# Binder variants against an archaeal SCP2 domain-containing protein

The target is an SCP2 domain-containing protein from Archaea.

Target sequence: MSVEPMIQELIDKFNTKVDSDEKLRDELKGLSKTAFIDLGDEKYNFTLKDEHIQNFSAGEIENPDVTITSDPETFVGVMEGKIKPMKAFALRKVKIKGDISDIMSLRKLF

Starting minibinder: SRLEIAQMILFTGLAIFFTEVHKERTVRELREQGASEEKIQRAIKEAEDILRSYKAIYKMLARLYQ

The two are predicted to dock like this:
């Protein structure tokens, strides 16, 4: 039971959206950031560069710009609407590390 | 703090995106399974209620950040 296919679907959906949305592409122009998603037993990383999410793979990377730390149950629970994001944050079931500027850069994905 | 607001904005935005994708997948799967229109509409309503709540929080956080 792995979260990987769910994350891959989200990445594919984003990349498809950016191909058809010129305003979104303009907002992402010049941005080059790395992200690490640490769900404990599952670890993933990817790069936002050239207006696309690329190099999605398992494992850690050195010096990610933004790290999201959680667990698979919380991740899926929020996606299915069973756990409110603010509650997950307040209960410390999600932690986000990174400079405020890098965090706000990744905000553009959504 | 501004950092905490930024963290909440990012995660809430991610949650909105997740919920939209999950809604579309859920509806597609229910239709492929031949689920009743009533069951499909209940799933849509549940997801839209969640999205409405998350989007309201996202907008509030975005205002606070500025």

All structures and binding effects here are computed estimates that would need confirming by experiment.

## The second helix beside target M86

Q: Would I57D help or hurt the starting binder's predicted interaction with the target?

A: Help. I57, on the binder's second helix, rests against target M86. Aspartate keeps that contact and adds a salt bridge to target K84. Other contacts shift too, but the charge pairing is the likely benefit. This mutant becomes the working design, the best so far and the base for further replacements.

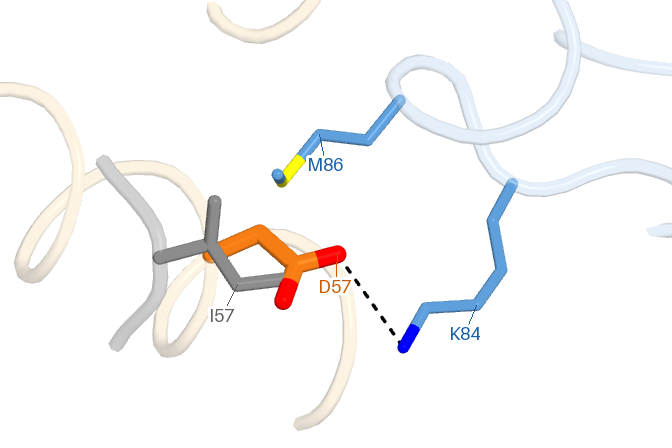
I57D beside target K84 and M86, with the old side chain gray, the new one orange and target residues blue. Here and below, any dashes link polar atoms that lie close in one sampled model; the text follows the consensus of the predictions, so the two can differ.

## The middle of the first helix

Q: Does F17H represent an improvement in predicted binding?

A: No; it is neither better nor worse. Binder F17 lies against target L10, K13, F14 and F110. Histidine keeps L10 and F110 and hydrogen-bonds to the F110 backbone, which may offset the lost packing. The working design keeps F17.

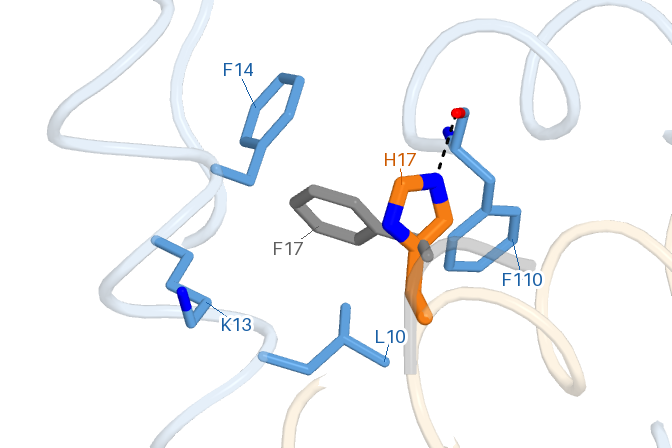
F17H among target L10, K13, F14 and F110.

Q: True or false: compared with the working design, L14R changes predicted binding very little.

A: False; it deteriorates sharply. Binder L14 sits among the hydrophobic target residues F75, M79 and F110. Arginine still touches F110 and hydrogen-bonds to the backbones of target R107 and F110, but loses F75 and M79. Those bonds probably cannot repay the cost of putting a charge in an oily site. L14 stays.

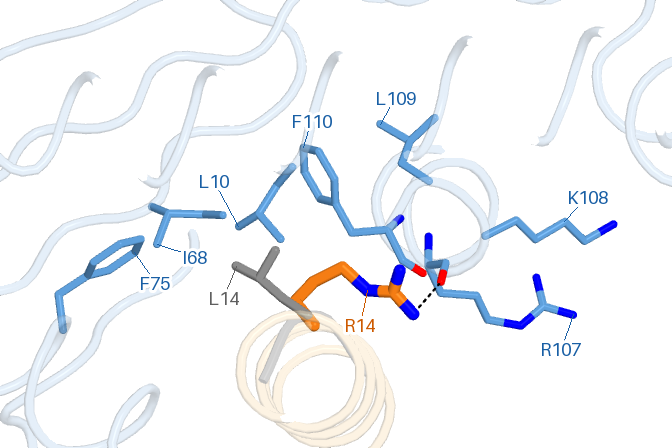
L14R with target residues including F75, R107 and F110.

Q: Would A15L help or hurt the modelled interaction?

A: Hurt, and by a lot. Binder A15 only grazes target V78, M79 and P85, whereas leucine presses against all three. Meanwhile binder F11 loses target F75 and M79, and binder T12 loses target P85. The larger side chain seems to wedge its neighbors away from the surface, so alanine is retained.

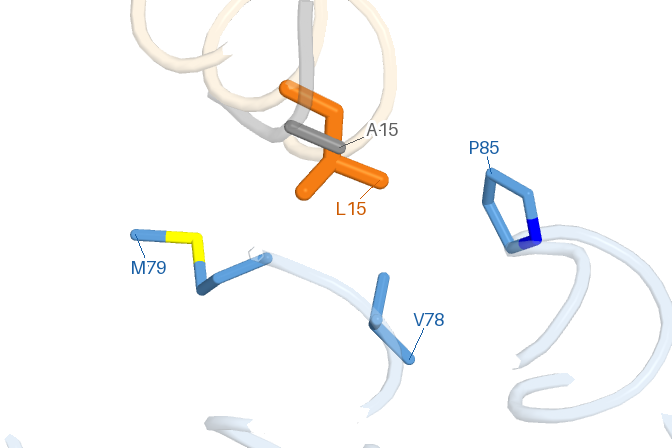
A15L facing target V78, M79 and P85.

Q: Is the F18W mutant expected to bind better?

A: No; it is expected to bind about as well. Binder F18 contacts target M6, I7, L10, F75 and M79. Tryptophan gives up I7 and F75 but gains a hydrogen bond to the M79 backbone. The exchange appears even and is not carried forward.

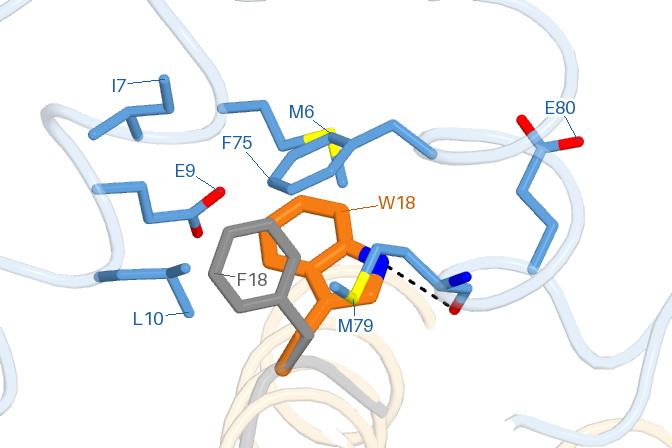
F18W with target residues including M6, I7, L10, F75 and M79.

Q: True or false: F17H+T19V makes very little difference to computed binding.

A: False; computed binding improves. Binder H17 again trades packing against target K13 and F14 for a hydrogen bond to the target F110 backbone. Binder T19 brushes target M79, and V19 lightly touches V78 and G81 as well.

Since F17H alone is neutral, the gain points to T19V, by itself or together with histidine. Valine puts a methyl in place of threonine's hydroxyl, which may suit these nonpolar neighbors. Both replacements enter the working design.

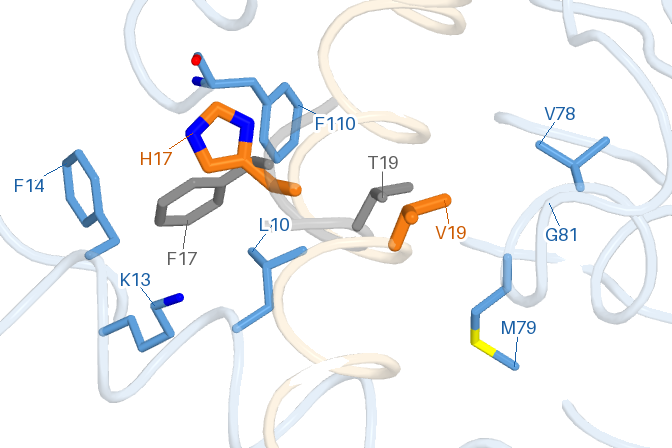
F17H+T19V with target L10, K13, F14, V78, M79, G81 and F110.

## The second helix and the binder's N-terminus

Q: Would A62L help or hurt predicted binding?

A: Neither, really. At this second-helix position, alanine and leucine both just skim target R107. The added bulk finds nothing new to pack against, and A62 remains.

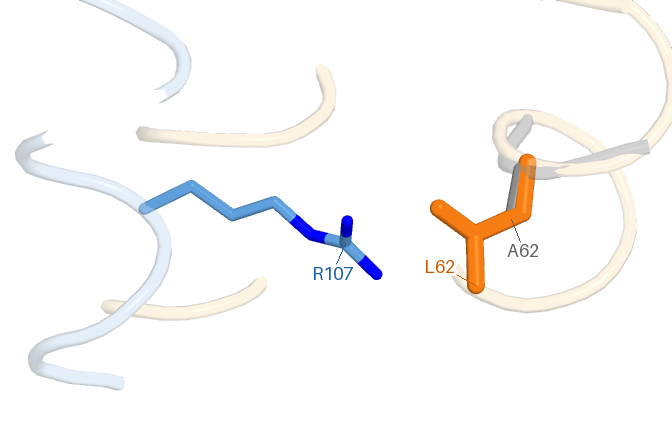
A62L near target R107.

Q: Does I50A improve modelled binding?

A: Yes, it is an improvement. Both side chains meet target G81 from the second helix. With alanine, however, binder S53 gains a hydrogen bond to target K84, and binder Y54 settles against target G81 and I83. The smaller residue plausibly lets the helix lie closer to this loop. I50A is carried forward.

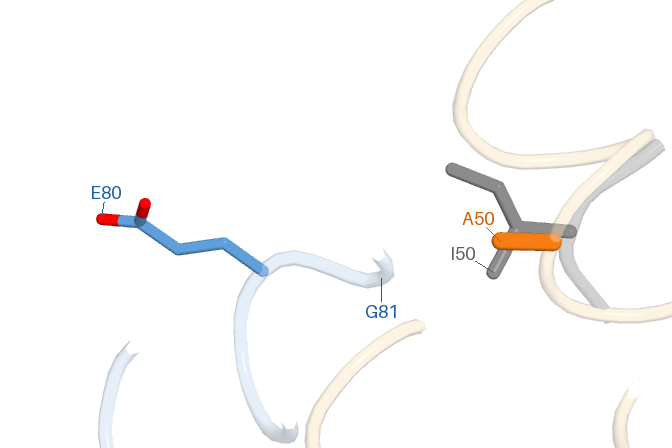
I50A beside target E80 and G81.

Q: True or false: relative to the working design, R2G+Y54F changes predicted binding very little.

A: True. At the start of the first helix, R2 leans on target I100, which glycine scarcely reaches. On the second helix, F54 keeps tyrosine's packing against target G81, I83, K84 and P85, but loses its hydrogen bonds to the backbones of target V78 and I83. The ring may matter more than the hydroxyl, though neither replacement is tested alone. Neither is adopted.

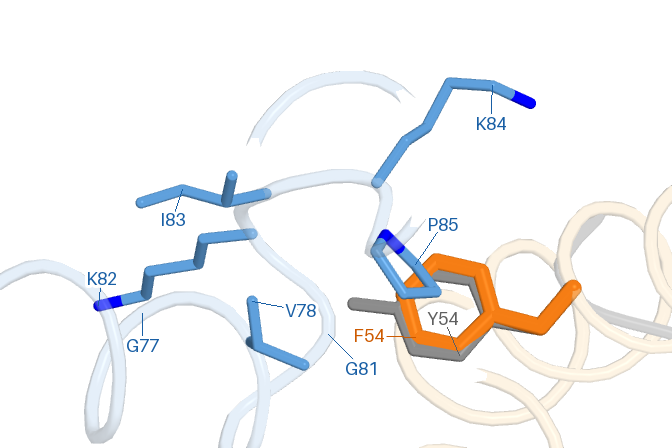
Y54F with target residues including V78, G81, I83, K84 and P85.

## The first helix beside target M6, L10 and E80

Q: Would H22R help or hurt the computed interaction?

A: Hurt. Binder H22 rests on target E80. Arginine keeps that contact, forms a salt bridge with E80 and reaches target M6. These contacts look favorable and do not explain the loss. The working design keeps H22.

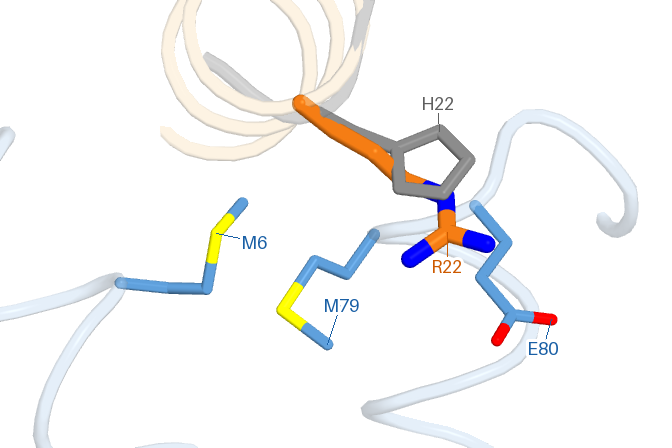
H22R near target M6, M79 and E80.

Q: Does the F18G mutant represent an improvement in predicted binding?

A: Yes. Binder F18 contacts target M6, I7, L10, F75 and M79, while glycine makes only glancing contact with L10 and M79. Elsewhere, binder L10 gains target I96 and R107, and binder F11 exchanges target F75 for M79, although binder M8 and V21 also lose contacts.

Removing the ring may let the helix seat differently, which would fit the similar showing of bulky phenylalanine and tryptophan, but the contacts do not settle the cause. F18G joins the working design.

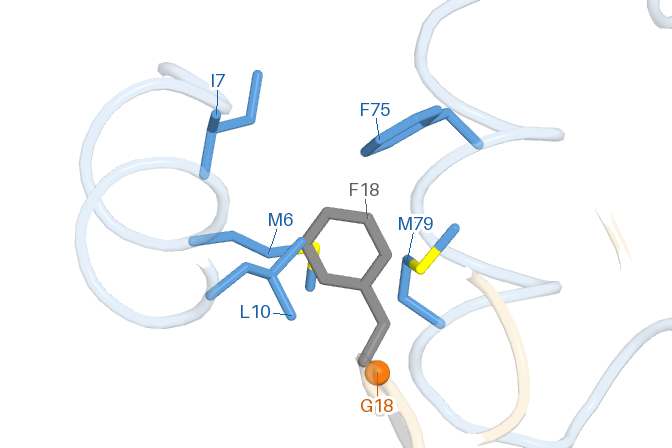
F18G opposite target M6, I7, L10, F75 and M79.

Q: True or false: reverting to phenylalanine with H17F changes modelled binding very little.

A: True. In this background, binder H17 already contacts target L10, K13, F14 and F110, and hydrogen-bonds to the target L10 backbone. Phenylalanine covers the same residues without that bond, suggesting that either ring can fill the site. H17 stays.

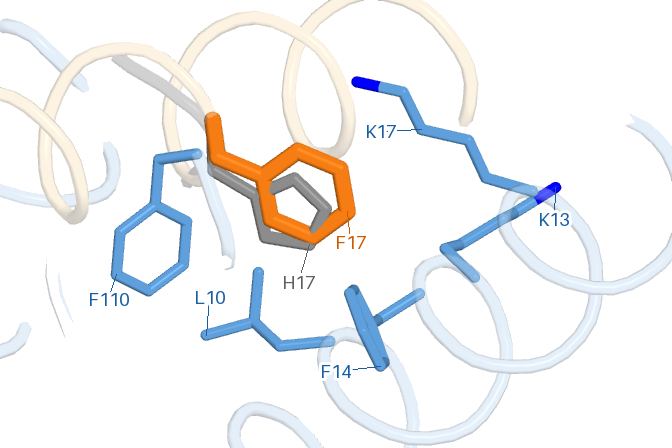
H17F among target L10, K13, F14, K17 and F110.

## Toward the ends of the first helix

Q: Would M8S help or hurt the predicted interaction?

A: Neither, really. Binder M8 lies against target F89, which serine hardly reaches. Farther along, binder H17 gains contact with target K17, and binder E20 forms a salt bridge to it. Either these gains compensate or the methionine contributes little. M8 is retained.

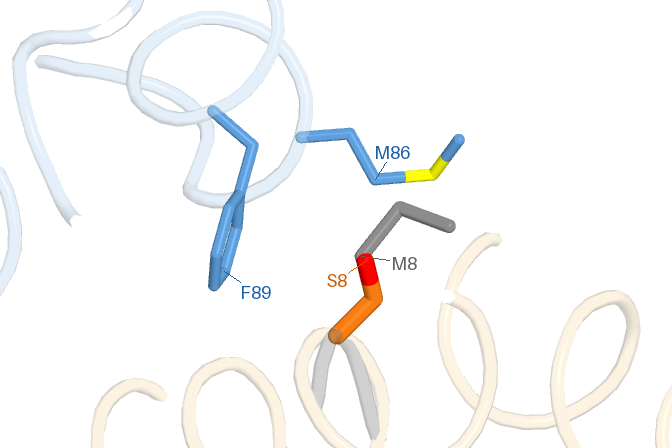
M8S near target M86 and F89.

Q: Does R25K improve computed binding?

A: No; it is neither better nor worse. Both residues lie against target E9 and form a salt bridge with it, so either positive side chain seems adequate. Binder R28 loses its own bridge to E9 at no evident cost. The working design is unchanged.

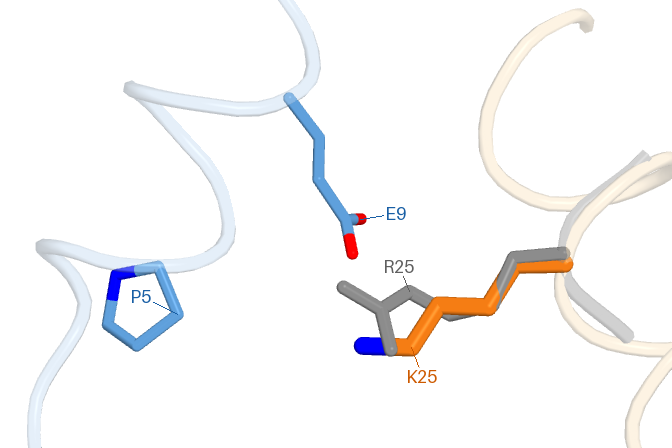
R25K beside target P5 and E9.

Q: True or false: Q7F leaves predicted binding close to that of the working design.

A: True. Binder Q7 contacts target F89 and I96 and hydrogen-bonds to the I96 backbone. Phenylalanine loses that bond but extends the packing to target K97 and I103, apparently a fair trade. Q7 remains.

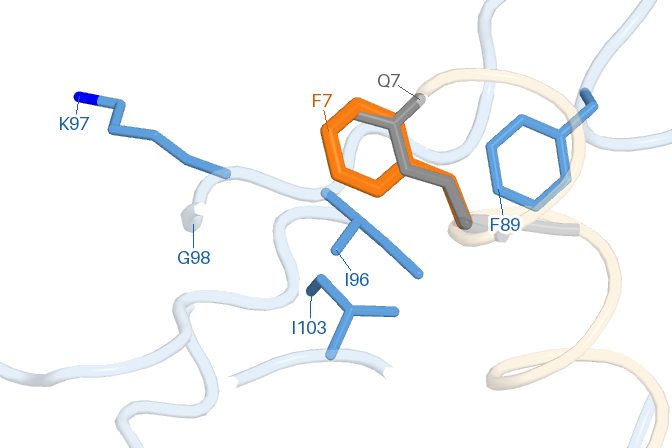
Q7F with target F89, I96, K97, G98 and I103.

Q: Would L3F help or hurt modelled binding?

A: Neither. Binder L3 sits against target I100, and phenylalanine reaches I103 too. Leucine may already supply enough hydrophobic surface at this edge of the interface, and the replacement is not kept.

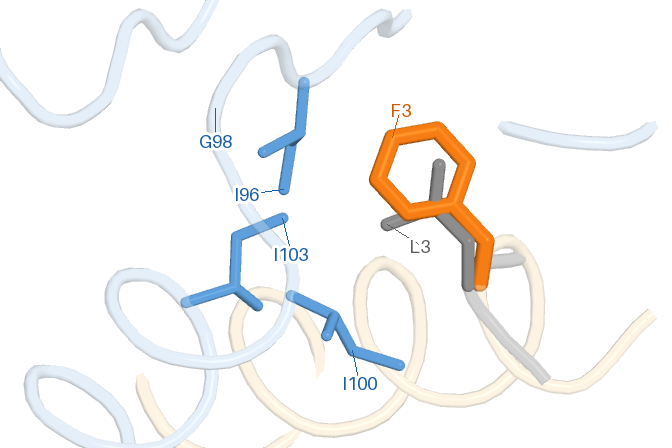
L3F near target I96, G98, I100 and I103.

## The whole interface

The best design overall carries F17H+F18G+T19V+I50A+I57D and is predicted to bind far better than the starting binder, with a confidently modelled interface.

Final sequence: SRLEIAQMILFTGLAIHGVEVHKERTVRELREQGASEEKIQRAIKEAEDALRSYKADYKMLARLYQ

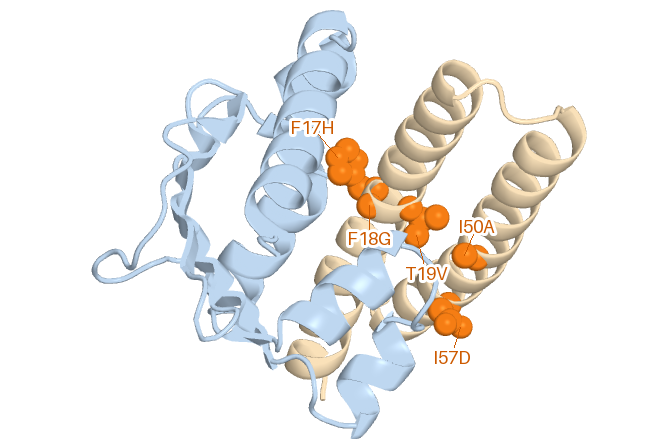
The final complex, with the target pale blue, the binder pale orange and side chains that differ from the start as orange spheres.

The predictions favor a hydrophobic face on the binder's first helix, where L10, F11 and L14 cover target residues including M79, I96 and F110. Around this core they favor alanine at binder position 15, glycine at 18, either histidine or phenylalanine at 17, and probably valine at 19. Arginine or lysine at 25 pairs with target E9, while binder positions 3, 7 and 8 tolerate the replacements tried.

On the second helix, the models favor a small residue at 50 beside target G81 and aspartate at 57 opposite target K84. Either aromatic ring tried at 54 covers the target loop around them.

The choices to avoid, on these predictions, are arginine at binder position 14 and leucine's bulk at 15 above all, followed by arginine at 22 and large side chains at 18 and 50.